# Designing a minibinder against a Spirosoma DUF4347 domain-containing protein

Target sequence, possibly a single domain of the protein: MPQYVHVFDMTDSNLGSDRRQRVRNSGNANGIVPVIIEMYGMCNGIGQMVSDIQQRVASGQMRLLAIWGHGWSGGQLIAAGGDAQMGVNEGGAMWAHNLEQYRPSLQQLRPLFTANGRVELRGCQVASGEAGENFMIALARIVNKPVYAATDIQGGQAGLSWNPDQLWNGPLVVANPDGSLACSLYTSLAN

Starting binder, 94 residues: GKRLGEMPSSLYKEILKEVKELAEELIEEYGFDLDDEDDSIEFAKKLDKKIAKLFKSYGYKYAPGGLNEDEDPIEIRLAANNMKKFIEKLIKEN

The site centers on target residues Ala182 to Ser188, a strand running into a loop. The binder's central loop, between helices 2 and 3, forms backbone hydrogen bonds with target Cys183, while its helices gather around target Pro171, Leu185 and Tyr186. Toward the edges, its N-terminal loop meets target Glu133 and helix 3 reaches target Arg63.

All structures and binding outcomes here come from computation, not measurement. Each mutant is built on the best design so far and compared with it.

## Helices 1 and 3 and the central loop

What does Leu16→Phe do in the binder's helix 1?

It is predicted to diminish binding and is dropped. Leucine only grazes target Leu185, and phenylalanine finds no lasting contact. The ring may fit poorly within the binder, but the contacts do not settle the cause.

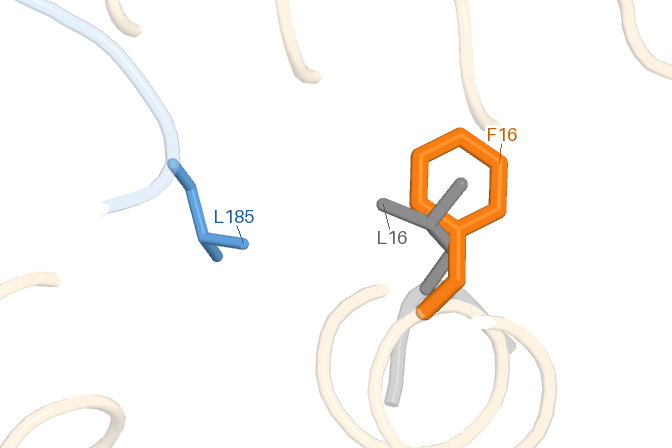
Leu16→Phe near target Leu185, with the old side chain gray, the new one orange and target residues blue. Throughout, dashed lines are the polar contacts of just the one model drawn; the text counts only contacts that most of the models share.

How does Tyr12→Ile/Asn82→Tyr, in helices 1 and 3, fare?

The mutant scores about level with the starting design and is not kept. Ile12 holds on to target Pro171 but loses Gly170 and Leu185. Tyr82 trades hydrogen bonds to the backbone of target Thr187 and Ser188 for one to Trp168, and lies against target Leu167, Tyr186 and Asn191. Gains and losses may cancel.

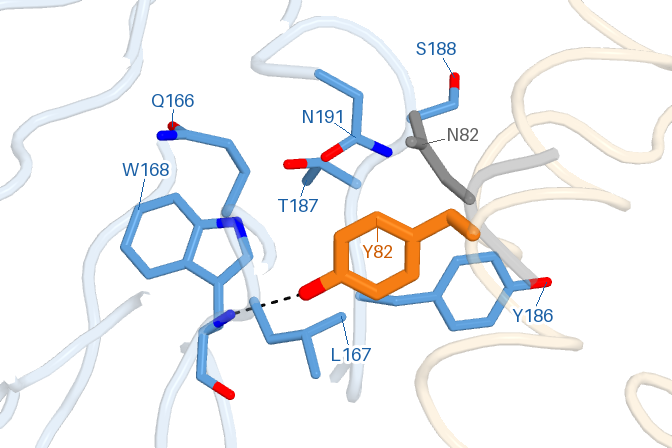
Asn82→Tyr among target Leu167, Trp168, Tyr186, Ser188 and Asn191.

What follows from Tyr62→His in the central loop?

Predicted binding hardly changes, so tyrosine stays. It rests on target Ser184, whereas histidine merely brushes that residue and its neighbors, suggesting that this side-chain contact contributes little.

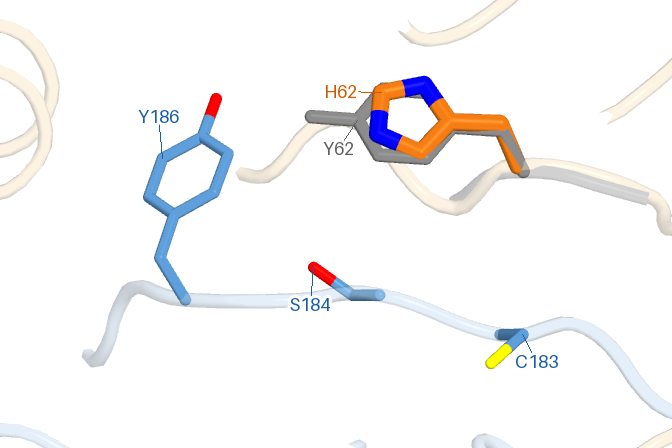
Tyr62→His beside target Cys183, Ser184 and Tyr186.

How does Leu78→Gln in helix 3 compare?

By the model, it is about as likely to bind, and leucine is retained. Both side chains touch target Asn30, a polar neighbor that appears to accept either a hydrocarbon or an amide.

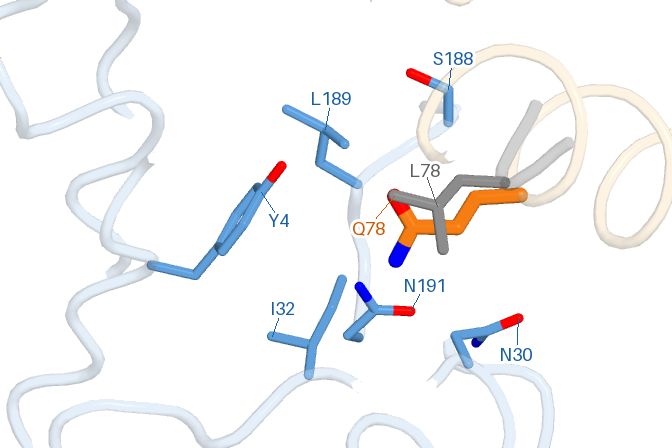
Leu78→Gln with target Asn30, Ile32, Leu189 and Asn191.

What is the effect of Gly66→Asp in the central loop?

This replacement is predicted to boost binding and is carried forward. Glycine has no stable target contact, while aspartate forms salt bridges with target Arg63 and Arg118 and nestles against target Ser188 with a hydrogen bond. A short polar side chain probably helps by engaging this positively charged patch.

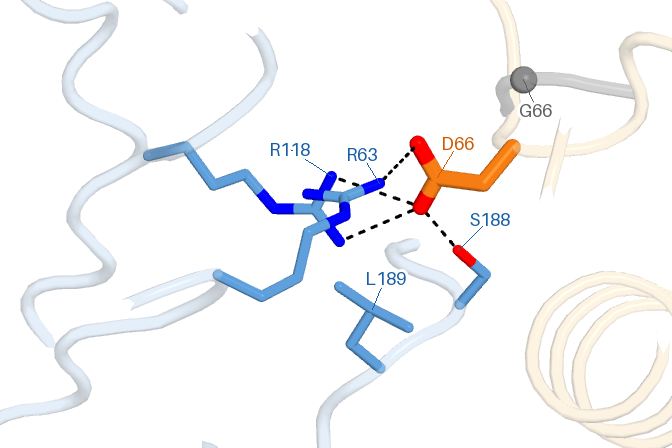
Gly66→Asp with target Arg63, Arg118 and Ser188.

Where does Lys61→Asn/Asp66→Asn, in the same loop, stand?

It scores close to the best design so far and is set aside. Asn66 gives up both salt bridges but hydrogen-bonds to target Arg63. Asn61 keeps lysine's contacts and adds a hydrogen bond to the backbone of target Leu181. Either a neutral polar group suffices at binder position 66, or Asn61 compensates.

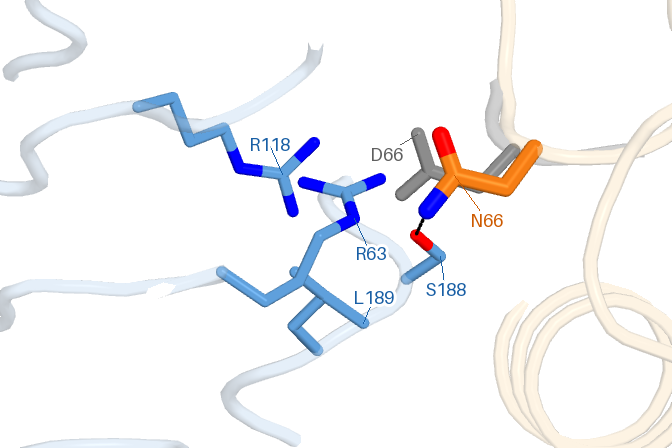
Asp66→Asn with target Arg63, Arg118 and Ser188.

## The N-terminal loop and the helical contacts

What happens with Leu4→Met in the N-terminal loop?

The prediction is essentially unchanged, and leucine remains. It has no persistent target contact in this design, and methionine only skims target Leu181, Ala182 and Cys183, apparently too lightly to matter.

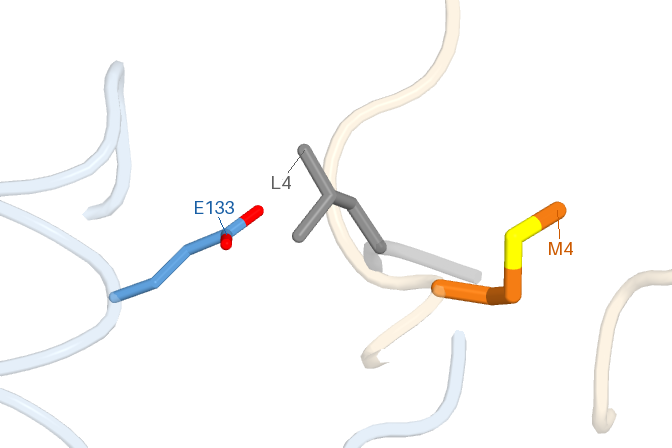
Leu4→Met with target Glu133.

How does Tyr12→Asn in helix 1 affect the design?

The mutant is less likely to bind, by the model, and is discarded. Tyrosine spans target Gly170, Pro171 and Leu185; asparagine no longer reaches Leu185. Isoleucine also loses that contact in the earlier, level-scoring pair, so its hydrophobic character or the accompanying Tyr82 may make the difference. Contacts in the binder's N-terminal loop shift as well.

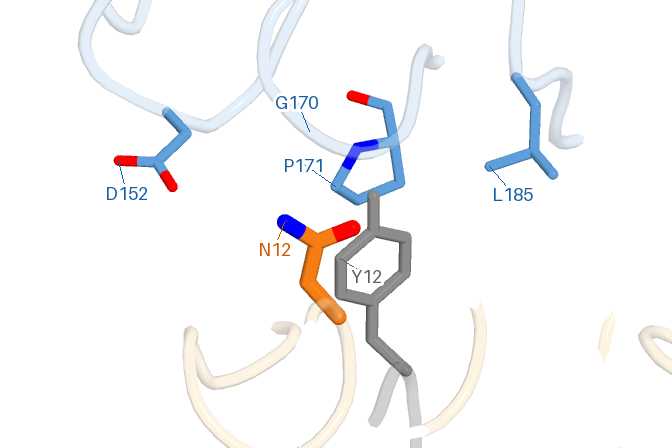
Tyr12→Asn beside target Gly170, Pro171 and Leu185.

What comes of Glu6→Asp/Asn82→Gln, in the N-terminal loop and helix 3?

Predicted binding stays about the same, and neither replacement is adopted. The shorter Asp6 loses target Ser128, Gly129, Glu133 and Thr151, but binder Leu4 takes over a backbone hydrogen bond to target Glu133. Gln82 lies against target Tyr186 and Ser188 without asparagine's hydrogen bond. The loop's rearrangement may cushion these losses.

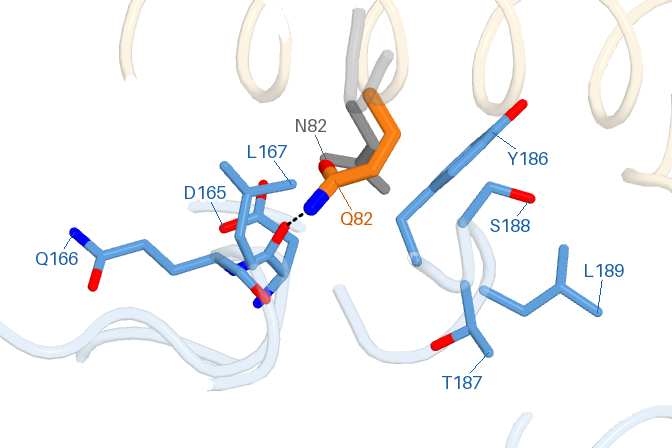
Asn82→Gln among target Leu167, Tyr186, Thr187 and Ser188.

How does the design respond to Glu75→Pro in helix 3?

It scores below the best design so far, so glutamate stays. Glu75 forms a salt bridge with target Arg63, hydrogen-bonds to target Tyr4 and leans on target Leu189. Proline makes only glancing contact with the latter two. Losing the carboxylate is a likely cause, and proline may also disturb the helix.

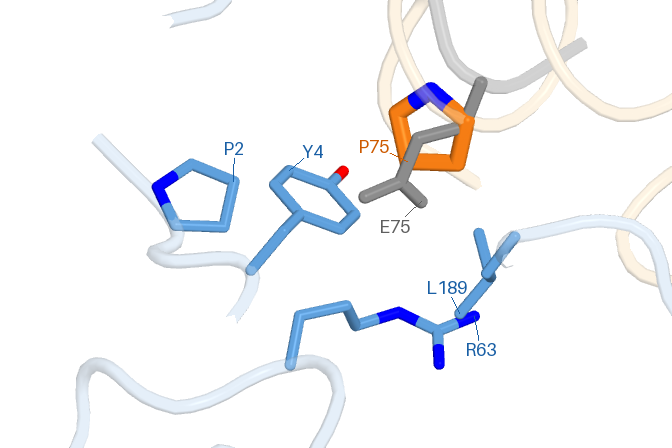
Glu75→Pro with target Tyr4, Arg63 and Leu189.

## The target strand and its flanking surface

What does Lys61→Asp/Ile74→Ala, in the central loop and helix 3, do?

The pair scores above the best design so far, and both replacements are carried forward. Asp61 preserves lysine's contact with target Ala182 and backbone hydrogen bond with target Cys183. Ala74 settles against target Ile32, which isoleucine hardly meets. Elsewhere, binder Leu4 gains packing against target Cys183, as does binder Asp48 against target Tyr186. A closer fit may be responsible, but neither replacement can be credited alone.

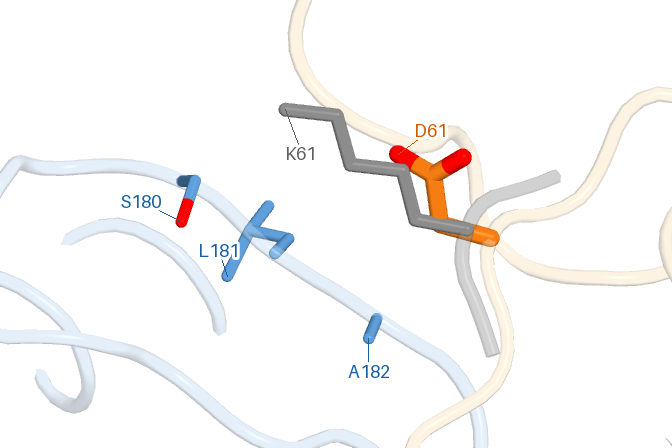
Lys61→Asp beside target Ser180, Leu181 and Ala182.

What is the result of Tyr60→Met/Ala63→Pro in the central loop?

This mutant is predicted to diminish binding and is left behind. Met60 loses tyrosine's contact with target Cys183. Pro63 touches target Tyr148, Val174 and Ser184, but alanine's backbone hydrogen bond with target Cys183 disappears. Proline has no amide hydrogen to donate, so disrupted backbone pairing is plausible, though either replacement could contribute.

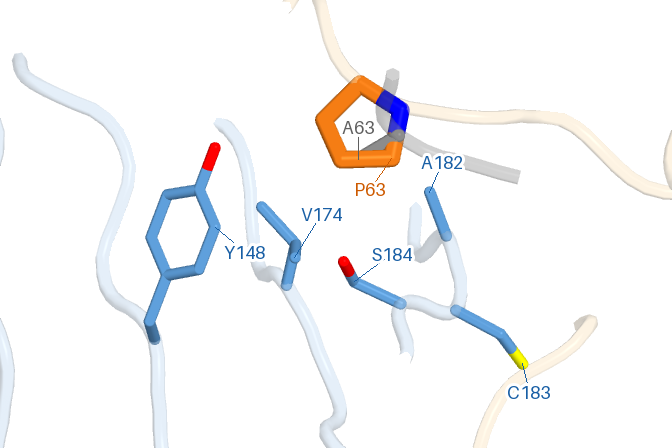
Ala63→Pro with target Tyr148, Val174, Cys183 and Ser184.

How does Tyr12→Asn/Met83→Ser, in helices 1 and 3, compare?

By the model, it is far less likely to bind and is rejected. Asn12 retains only target Pro171. Ser83 still touches target Tyr186, as methionine does, but binder Asp48 loses its hydrogen bond and packing there. Loosening around target Tyr186 may compound the cost already seen with binder Asn12.

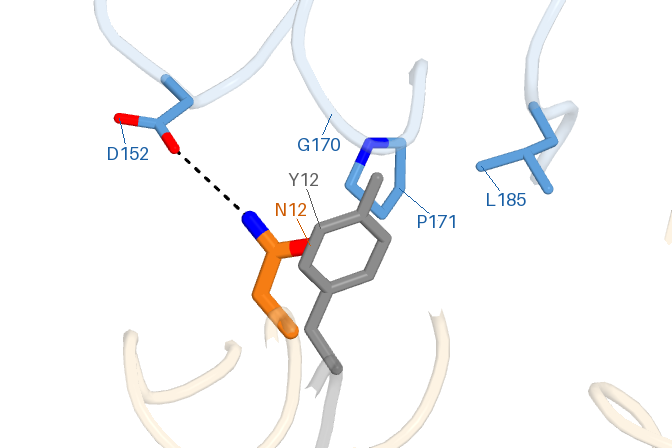
Tyr12→Asn with target Asp152, Gly170, Pro171 and Leu185.

What about Met7→Phe in the N-terminal loop?

Phenylalanine is predicted to boost binding and is kept. In the best design so far, methionine only brushes target Cys183; the ring sits against both target Pro171 and Cys183. Binder Tyr12 also gains a hydrogen bond to the backbone of target Gly170. A broad, rigid side chain probably covers this nonpolar surface more fully.

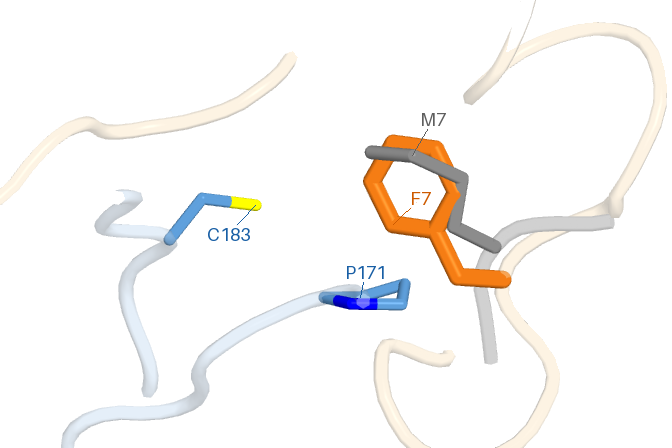
Met7→Phe beside target Pro171 and Cys183.

How does Tyr12→Asn/Asp48→Tyr, in helices 1 and 2, fare?

It scores far below the best design so far and is not kept. Asn12 loses target Gly170 and Leu185, while Tyr48 exchanges aspartate's hydrogen bond and packing with target Tyr186 for a faint touch. Binder Phe7 also slips off target Cys183. Weakening adjacent contacts together may explain the large drop, though Tyr48 is not tested alone.

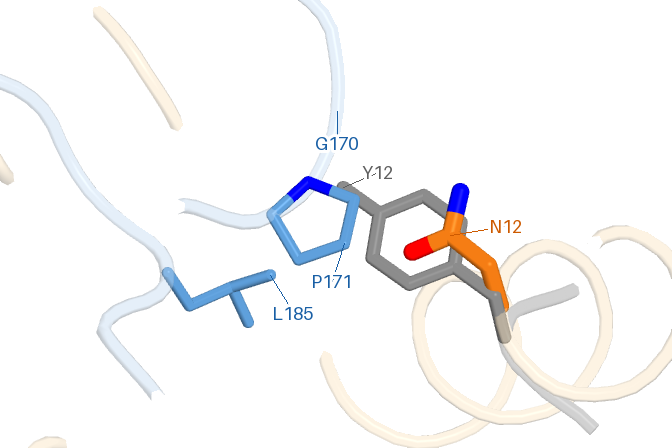
Tyr12→Asn near target Gly170, Pro171 and Leu185.

## The whole interface

The best design overall carries Met7→Phe/Lys61→Asp/Gly66→Asp/Ile74→Ala. It scores far above the starting design, and its interface is predicted with confidence.

Its sequence: GKRLGEFPSSLYKEILKEVKELAEELIEEYGFDLDDEDDSIEFAKKLDKKIAKLFKSYGYDYAPGDLNEDEDPAEIRLAANNMKKFIEKLIKEN

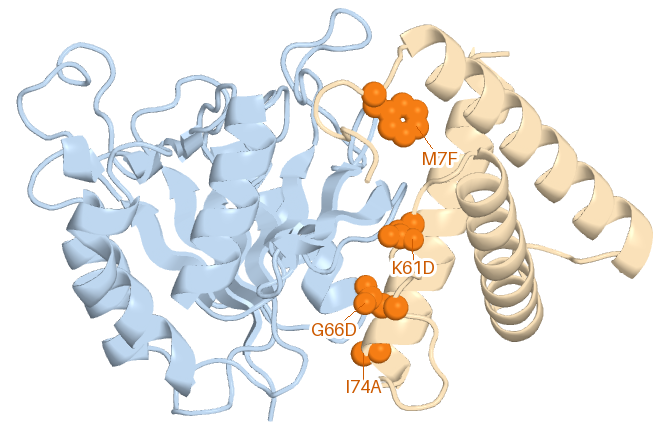
The final complex, with the target pale blue, the binder pale orange and side chains that differ from the start as orange spheres.

The predictions favor hydrophobic cover over target Pro171, Cys183 and Leu185, especially from aromatic rings at binder positions 7 and 12. Binder Ile51, Phe55 and Phe86 add to it, although no mutant tests them. Alongside, binder Asp48 and Met83 give target Tyr186 a hydrogen-bond partner and a nonpolar neighbor, and binder positions 61 and 63 pair their backbones with target Cys183.

Near target Arg63 and Arg118, the predictions favor glutamate at binder position 75 and a short polar side chain at 66, where aspartate has the clearest support. Binder Asp61 and Ala74 are supported only as a pair, while positions 4, 62 and 78 tolerate the replacements tried.

In the binder, the model argues against asparagine at 12, phenylalanine at 16 and proline at 75. It also disfavors Met60 with Pro63, and most strongly Asn12 combined with Ser83 or Tyr48, which thins the contacts with both target Leu185 and Tyr186.